# Antibody substitutions at the surface of CadC

The target is the cadmium resistance transcriptional regulatory protein CadC from *Listeria monocytogenes*.

Target sequence (residues cited without a prefix): MTVDICEITCIDEEKVKRVKTGLETVEVTTISQIFKILSDETRVKIVYALLTENELCVCDLANIVEATVAATSHHLRFLKKQGIANYRKDGKLVYYSLANERVRDRIKLILLNFEGVGV

Starting Fv (heavy chain H:, light chain L:, each numbered sequentially): VH: EVQLVQSGAEVKKPGESLKISCKGSGYDFDDYDIGWVRQMPGKGLEWMGDIDPYKDKTTYSEKFKVQVTISADKSISTAYLQWSSLKASDTAMYYCARQPDYDGGDYADVLAYWGQGTLVTVSS VL: DIVMTQTPLSLSVTPGQPASISCRSSQSLLYSNGNTYLHWYLQKPGQSPQLLIYKVSNRASGVPDRFSGSGSGTDFTLKISRVEAEDVGVYYCSQDVKSPLTFGQGTKVEIK

A model of the two together, with the target as the first chain:
């Protein structure tokens, strides 16, 4: 016996079936993740900066977003854990970038479309 | 509170293998590197190497590169130092240590948090 | 490897008096980002080392302001303005501007 969201019979079974079938193709978790990331103004600025310059060191990012190095580093580690950013070490410098081309394209589509700015 | 808790003291014979551990708590383990430091009896401090648990990437002092293996299991927040064949000259105190809390911007091997040490004694 | 040389190797101080420890590196510890990667640690008797000063002059959390660091390039100094009984132990300077991380030989500070 399975538990249905409605607990009783569906009112319009065909609508329910169509939407449930469509949901199987929607990356719901990924969409939710992106909005969680973009819910913070500083993270939006960071992501925009990394779209613009491919990679940036933490100090330059902090200057761009006008935040402390500590706060900026915290956001970058959060983005790393979410699979949105990655880093490389070069001597004493730590450079961050968007994790891959798929992440870059996804973020680019959202930010440019939402701001209404063509490049 | 950030804590590094090391495994207990070991008494071993030459030729035996050994794996000692360093468990991190009070922070996200894979955000920070863990370094290993040797202190031979009555001597100073020697950096052995470190590991980035996120990338699973180790850096070794050339002196120790073939003598030990540094590894980590981030699923249990633990770093390891391992010998395949101990020598009497491996008798020492071994510390693990971690970087300071976020000051941000550069990579530094500053060792702000230290484990309590693991005494390894190797004698026939 | 960058060699770190401390002087003196041993220091006996009357409580309440200042102490000064020198650290000299075989190469500049200045990196191209403008930071100087020279650090100081204290190992109290029977304890693990603890960070005192990082990047020349920055006190670690909880370190009293009687500890101060200074210097540049290859010459560095740790000062204790008024030595207290709890300050006894071995002081190490270290660098990480180049791998491997290296330590000075240590300076043992004792109370007279």
């Amino acid at each position: 016996m399975t538990v249905d969201i409605c607990e009783i019979t569906c009112i319009d079974e065909e609508k329910v079936k169509r939407v449930k079938t469509g949901l199987e193709t929607v990356e719901v978790t990924t969409i939710s993740q992106i909005f969680k990331i973009l819910s913070d103004e500083t993270r939006v600025k960071i992501v925009y900066a990394l779209l613009t310059e491919n990679e940036l060191c933490v100090c330059d990012l902090a200057n761009i977003v006008e935040a402390t190095v500590a706060a900026t580093s915290h956001h970058l580690r959060f983005l790393k854990k979410q699979g949105i950013a990655n880093y490389r070490k070069d001597g004493k410098l730590v450079y961050y970038s968007l994790a891959n081309e798929r992440v870059r394209d996804r973020i680019k589509l959202i930010l440019l479309n939402f701001e209404g700015v063509g490049v | 509170e950030v804590q590094l808790v090391q495994s207990g003291a070991e008494v071993k014979k030459p030729g035996e293998s050994l794996k000692i551990s360093c468990k991190g708590s009070g922070y996200d383990f894979d955000d920070y590197d863990i370094g290993w430091v040797r202190q031979m009896p009555g001597k100073g401090l020697e950096w052995m190497g470190d590991i980035d648990p996120y990338k699973d990437k180790t850096t070794y002092s050339e002196k120790f590169k073939v003598q030990v293996t540094i590894s980590a299991d981030k699923s249990i927040s633990t770093a390891y130092l391992q010998w395949s064949s101990l020598k009497a000259s491996d008798t020492a105190m071994y510390y693990c240590a971690r970087q300071p809390d976020y000051d941000g911007g550069d990579y530094a091997d500053v060792l702000a948090y230290w484990g309590q040490g693991t005494l390894v004694t190797v004698s026939s | 490897d960058i060699v770190m040389t401390q002087t003196p190797l041993s220091l006996s101080v009357t409580p309440g008096q200042p102490a000064s420890i020198s650290c000299r590196s075989s190469q500049s510890l200045l990196y191209s980002n403008g930071n100087t990667y020279l650090h100081w640690y204290l190992q109290k008797p029977g304890q693990s080392p603890q960070l005192l000063i990082y990047k020349v002059s920055n006190r670690a959390s909880g370190v009293p302001d009687r500890f101060s660091g200074s210097g540049s390039g290859t010459d560095f100094t740790l000062k204790i303005s008024r030595v207290e009984a709890e300050d006894v132990g071995v002081y190490y300077c270290s660098q990480d501007v180049k791998s491997p991380l290296t330590f000075g030989q240590g300076t043992k500070v004792e109370i007279k």

Every structure, and every gain, loss or tie described here, is a computed prediction rather than a measurement.

## The heavy-chain loops at Lys81 and Lys89

Design 1 combines H:D28R, H:Y32E and L:N33M, and ranks far worse than the starting antibody. H:Asp28 originally forms a salt bridge with Lys81, while H:Tyr32 grazes Arg77 and L:Asn33 grazes Lys92 and Leu93. The variant cannot be placed reliably on CadC. Repulsion between the new arginine and Lys81 is a plausible cause, though the other substitutions may contribute.

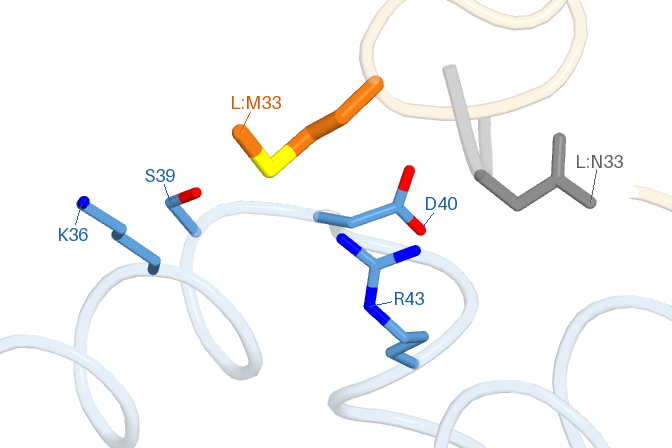
L:N33M near target Lys36, Ser39, Asp40 and Arg43, with the old binder laid onto the new pose (old side chain gray, new orange, target residues blue). The close-ups each come from a single predicted structure, whose polar contacts are dashed; the discussion ignores those that don't recur across predictions.

With H:D31Q, H:Y107D and H:A108Y, design 2 ranks worse than the start. H:Gln31 keeps the backbone hydrogen bond to Arg77 but, being neutral, loses the aspartate's salt bridges to Lys80 and Lys81. H:Asp107 gains a bridge to Lys89 while H:Asp52 loses its own, and H:Tyr108 only brushes Lys92. The new charge pair seems merely to replace an existing one.

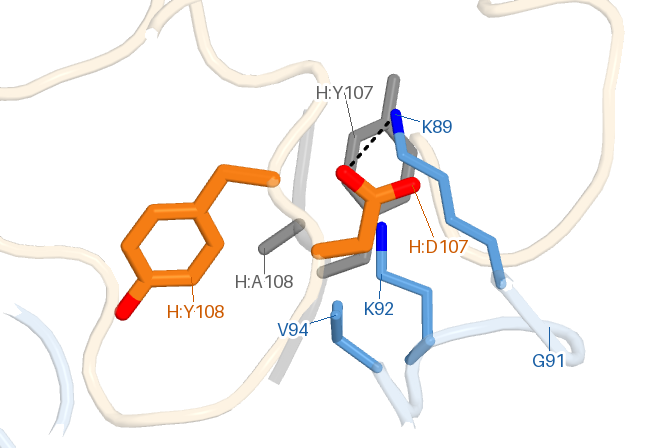
H:Y107D and H:A108Y with target Lys89, Gly91, Lys92 and Val94.

## CDR-H2 at Tyr87 and the loops around Lys92

Design 3 pairs H:Y54F with L:Y31H and ranks about the same, leaving the start as the current lead. H:Phe54 rests against Lys80 and Tyr87 as tyrosine does, suggesting that the hydroxyl is dispensable. L:His31 still lies against Lys92 but loses the hydrogen bond to its backbone.

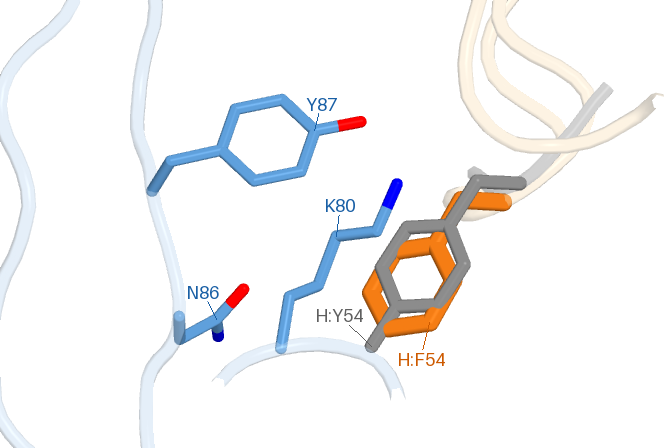
H:Y54F with target Lys80, Asn86 and Tyr87.

H:Y54F, H:K55Q and H:D103M make up design 4, which ranks better and becomes the current lead. H:Phe54 preserves the ring packing, and H:Gln55 keeps lysine's hydrogen bonds to Asn86 and the Tyr87 backbone. H:Met103 gives up the aspartate's faint contact with Val69 and Ala70, while H:Tyr107 gains packing against Val94. Glutamine may help by removing positive charge beside a lysine-rich surface, but its effect is not isolated.

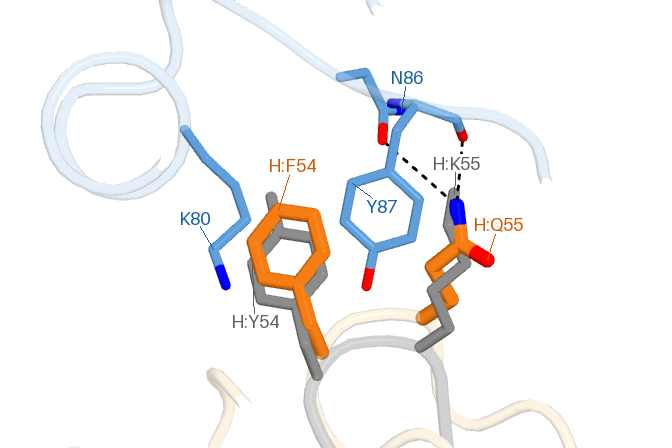
H:Y54F and H:K55Q with target Lys80, Asn86 and Tyr87.

Design 5 adds H:A108E, L:V97S and L:L101Q, and ranks slightly worse than the current lead. None of these positions does more than skim Lys92, before or after, yet the antibody shifts. H:Asp101 gains a salt bridge to Arg77, while H:Asp31 loses its bridge to Lys81 and H:Tyr107 its packing against Lys89. The small cost is probably indirect.

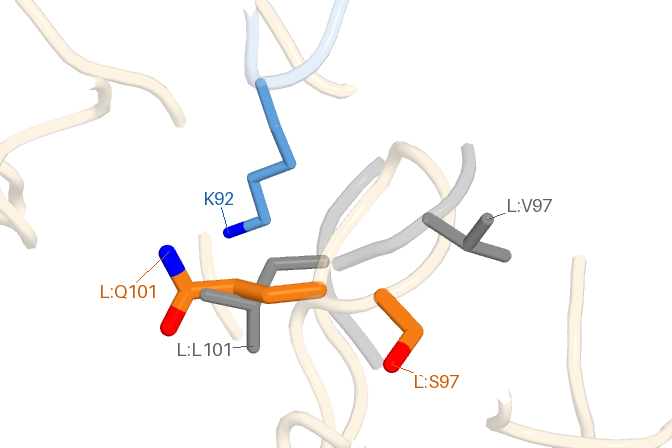
L:V97S and L:L101Q with target Lys92.

The combination of H:F54D and H:D106Q in design 6 ranks worse. H:Asp54 trades ring packing for a salt bridge to Lys80 and a hydrogen bond to Tyr87, and H:Gln106 contacts Ser73 and Val94 instead of Lys92. As the pose shifts, the H:Asp31 bridge to Lys80 and the H:Gln55 bond to Asn86 disappear. Here too, a new acid may compete for an already paired lysine.

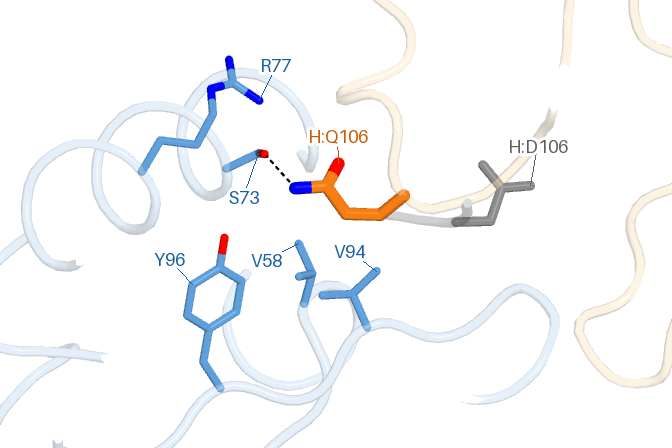
H:D106Q with target Val58, Ser73, Arg77, Val94 and Tyr96, the old binder overlaid on the new pose.

Design 7, carrying H:F54E, H:Q55F and H:A108D, ranks far worse. H:Glu54 pairs with Lys80 but loses the ring's contact with Tyr87, and H:Asp31 again loses its Lys80 bridge. H:Phe55 still meets Tyr87, but its nonpolar side chain cannot make glutamine's hydrogen bonds. Since H:Asp108, like alanine, hardly reaches Lys92, the CDR-H2 substitutions are the likelier cause.

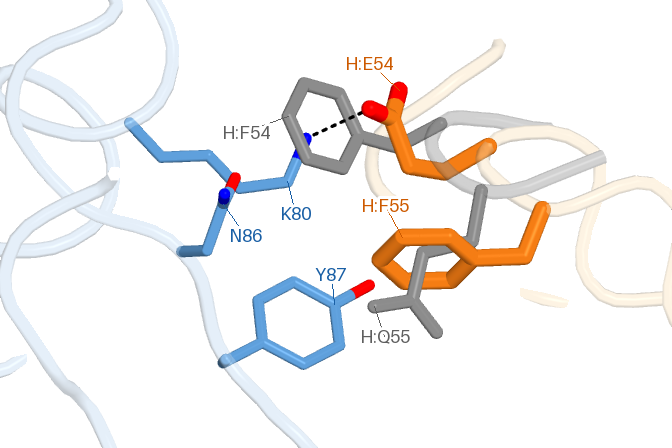
H:F54E and H:Q55F with target Lys80, Asn86 and Tyr87.

## The edges of CDR-H3 and CDR-L3

Design 8 introduces H:Y102D, H:A108E and H:D109Q. It ranks better, and all three pass into the current lead. H:Asp102 abandons the packing that tyrosine makes with Val69 and Ser73, while H:Glu108 and H:Gln109 remain on the fringe of Lys92. The contacts do not explain the gain, although a more negative loop may suit this basic site.

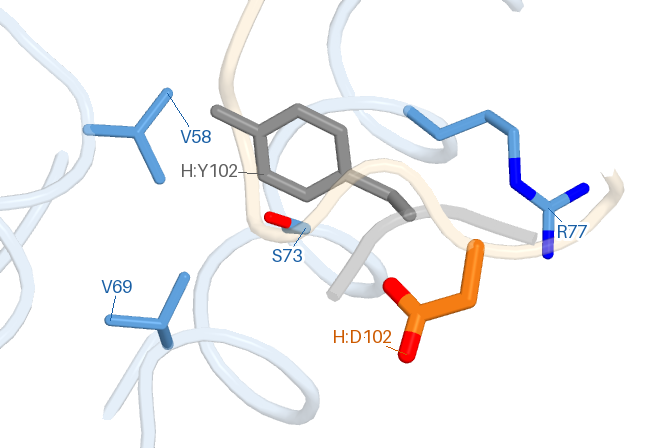
H:Y102D with target Val58, Val69, Ser73 and Arg77.

When L:V97S and L:L101Q are made on this new lead, the resulting design 9 ranks worse. Neither position engages CadC appreciably in either form, but H:Asp28 loses its bridge to Lys81 as the H:Gly105 backbone gains a bond to Ser73. Taken with design 5, this suggests that one or both hydrophobic residues support the binding loops.

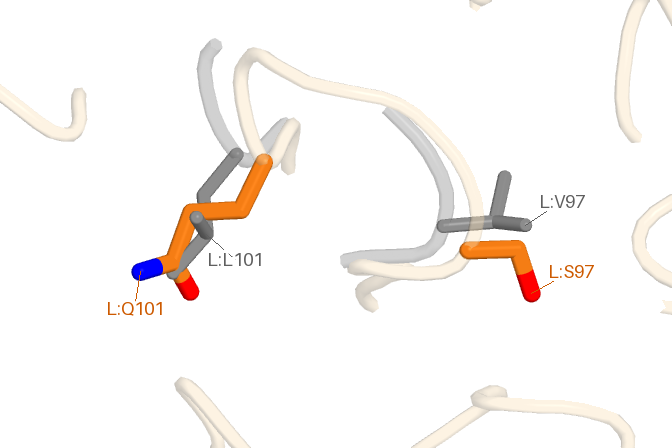
L:V97S and L:L101Q, with no target residue close enough to draw.

## The lysine contacts and their neighboring loops

Design 10 brings together H:D31V, L:Y37E and L:D96Y, and ranks far worse. In the current lead, H:Asp31 bridges Lys80 and Lys81, while L:Tyr37 lies against Lys92 and L:Asp96 pairs with its charge. No dependable pose emerges for the variant. Valine and tyrosine cannot replace those salt bridges, so separate anchors probably fail together.

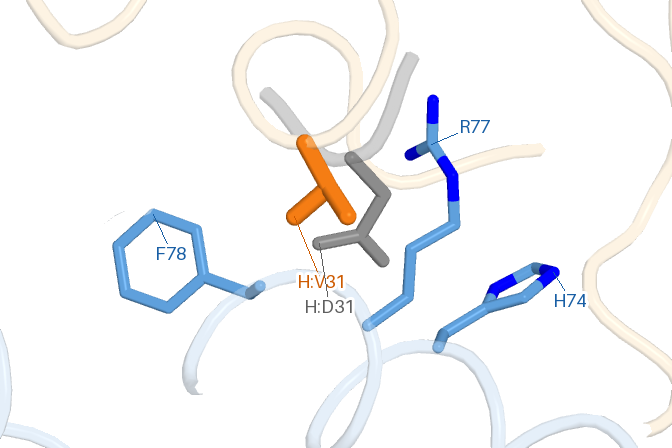
H:D31V with target His74, Arg77 and Phe78, the old binder overlaid on the new pose.

In design 11, the reversions H:Q55K and H:M103D accompany H:G104S, and the result ranks worse. H:Lys55 makes the same contacts as glutamine, while H:Asp103 and H:Ser104 only graze the region around Val69. H:Asp102 even gains a bridge to Arg77, so the contacts offer no clear explanation. The outcome does agree with design 4 in favoring H:Gln55, H:Met103 or both.

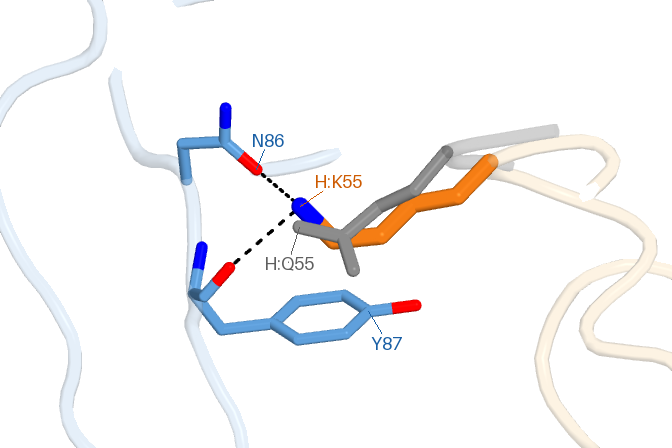
H:Q55K with target Asn86 and Tyr87.

H:D28E, H:Q55V and L:D96W give design 12, which ranks far worse. Its placement is too uncertain to assign new contacts. Glutamate retains the charge that pairs with Lys81, but valine lacks the amide that bonds to Asn86 and Tyr87, and bulky tryptophan removes the acidic partner of Lys92. Those two losses seem the more damaging.

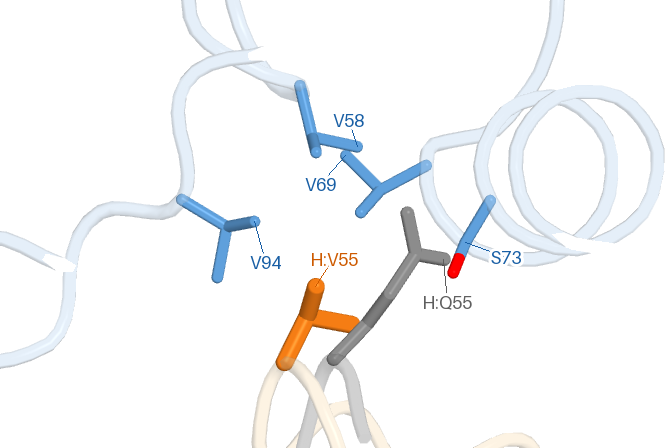
H:Q55V with target Val58, Val69, Ser73 and Val94, the old binder overlaid on the new pose.

Design 13 contains H:D28K, H:G105M and L:Y37E, and it too ranks far worse. With no reliable pose, only the former contacts offer clues. H:Lys28 may repel Lys81, and H:Met105 may crowd a spot where glycine just reaches Val58, Val69, Ser73 and Val94. L:Glu37 removes a ring from beside Lys92, as in design 10.

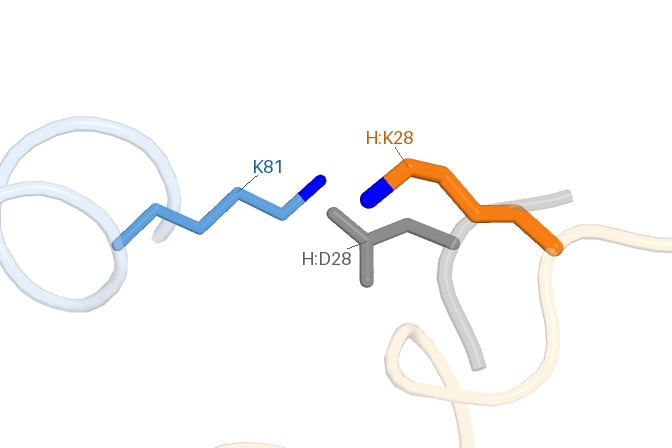
H:D28K with target Lys81.

With H:F54Y, H:E108A and L:Y31H, design 14 ranks worse. H:Tyr54 keeps the packing against Lys80 and Tyr87, but neighboring H:Gln55 loses its bond to Asn86. L:His31 forfeits the hydrogen bond to the Lys92 backbone, and H:Ala108 removes a negative charge near that lysine. Several modest costs may be adding up.

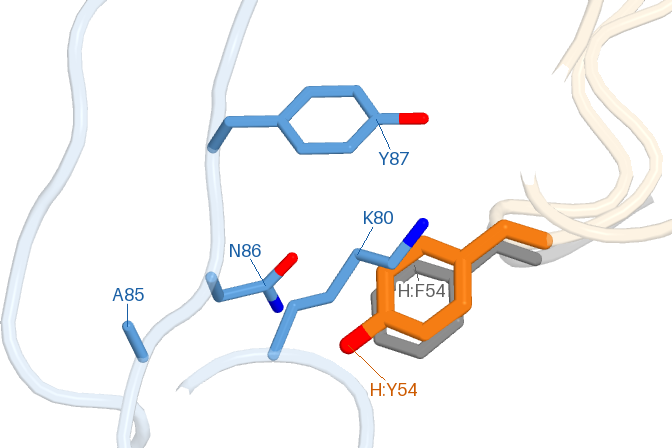
H:F54Y with target Lys80, Ala85, Asn86 and Tyr87.

## The base of CDR-H3

Design 15 makes H:Q99H and H:P100Y, ranks slightly better and becomes the current lead. Neither position holds a lasting contact with CadC, before or after. Elsewhere, Arg77 gains a hydrogen bond from H:Tyr32 and a salt bridge from H:Asp101, and H:Met103 settles against Ala70, although L:Tyr31 loses its bond to the Lys92 backbone. Because proline restricts backbone geometry, the pair may act by reshaping the loop.

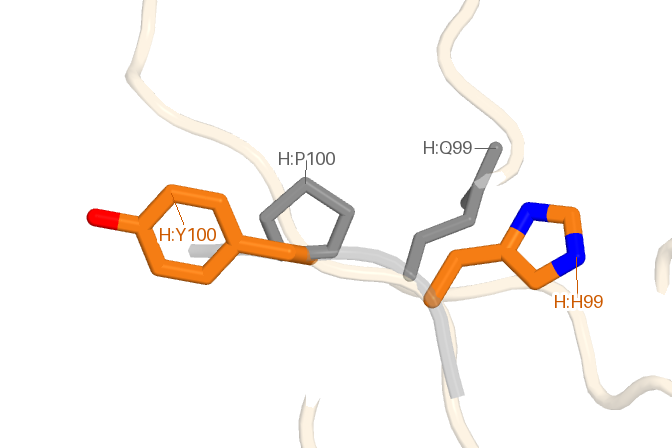
H:Q99H and H:P100Y, with no target residue close enough to draw.

## The interface as a whole

Design 15 is the best overall and ranks far better than the start, with moderate confidence in its predicted interface. It carries H:Y54F, H:K55Q, H:Q99H, H:P100Y, H:Y102D, H:D103M, H:A108E and H:D109Q.

Final sequence: VH: EVQLVQSGAEVKKPGESLKISCKGSGYDFDDYDIGWVRQMPGKGLEWMGDIDPFQDKTTYSEKFKVQVTISADKSISTAYLQWSSLKASDTAMYYCARHYDDMGGDYEQVLAYWGQGTLVTVSS VL: DIVMTQTPLSLSVTPGQPASISCRSSQSLLYSNGNTYLHWYLQKPGQSPQLLIYKVSNRASGVPDRFSGSGSGTDFTLKISRVEAEDVGVYYCSQDVKSPLTFGQGTKVEIK

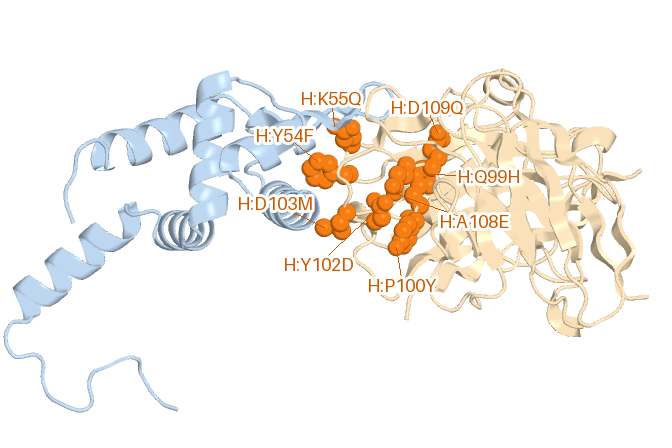
The final complex, with CadC pale blue, the antibody pale orange and side chains that differ from the start as orange spheres.

The predictions favor acidic partners for the basic residues of CadC: H:Asp28 and H:Asp31 at the Lys80–Lys81 patch, H:Asp33 and H:Asp52 at Lys89, H:Asp101 at Arg77 and L:Asp96 at Lys92. The leading designs also keep aromatic rings against the lysines, with H:Phe54 at Lys80 and Tyr87, and H:Tyr107, L:Tyr31 and L:Tyr37 around Lys92. A neutral hydrogen-bonding side chain such as H:Gln55 appears to suit Asn86 and the Tyr87 backbone, while hydrophobic H:Met103 covers the helix at Ala70, Ser73 and His74.

The predictions disfavor designs that put a positive charge in place of H:Asp28, remove the acid of H:Asp31 or L:Asp96, exchange interface rings for acids, make H:Gln55 hydrophobic, or make L:Val97 and L:Leu101 polar. Because the substitutions come in groups, each single-position preference remains an inference.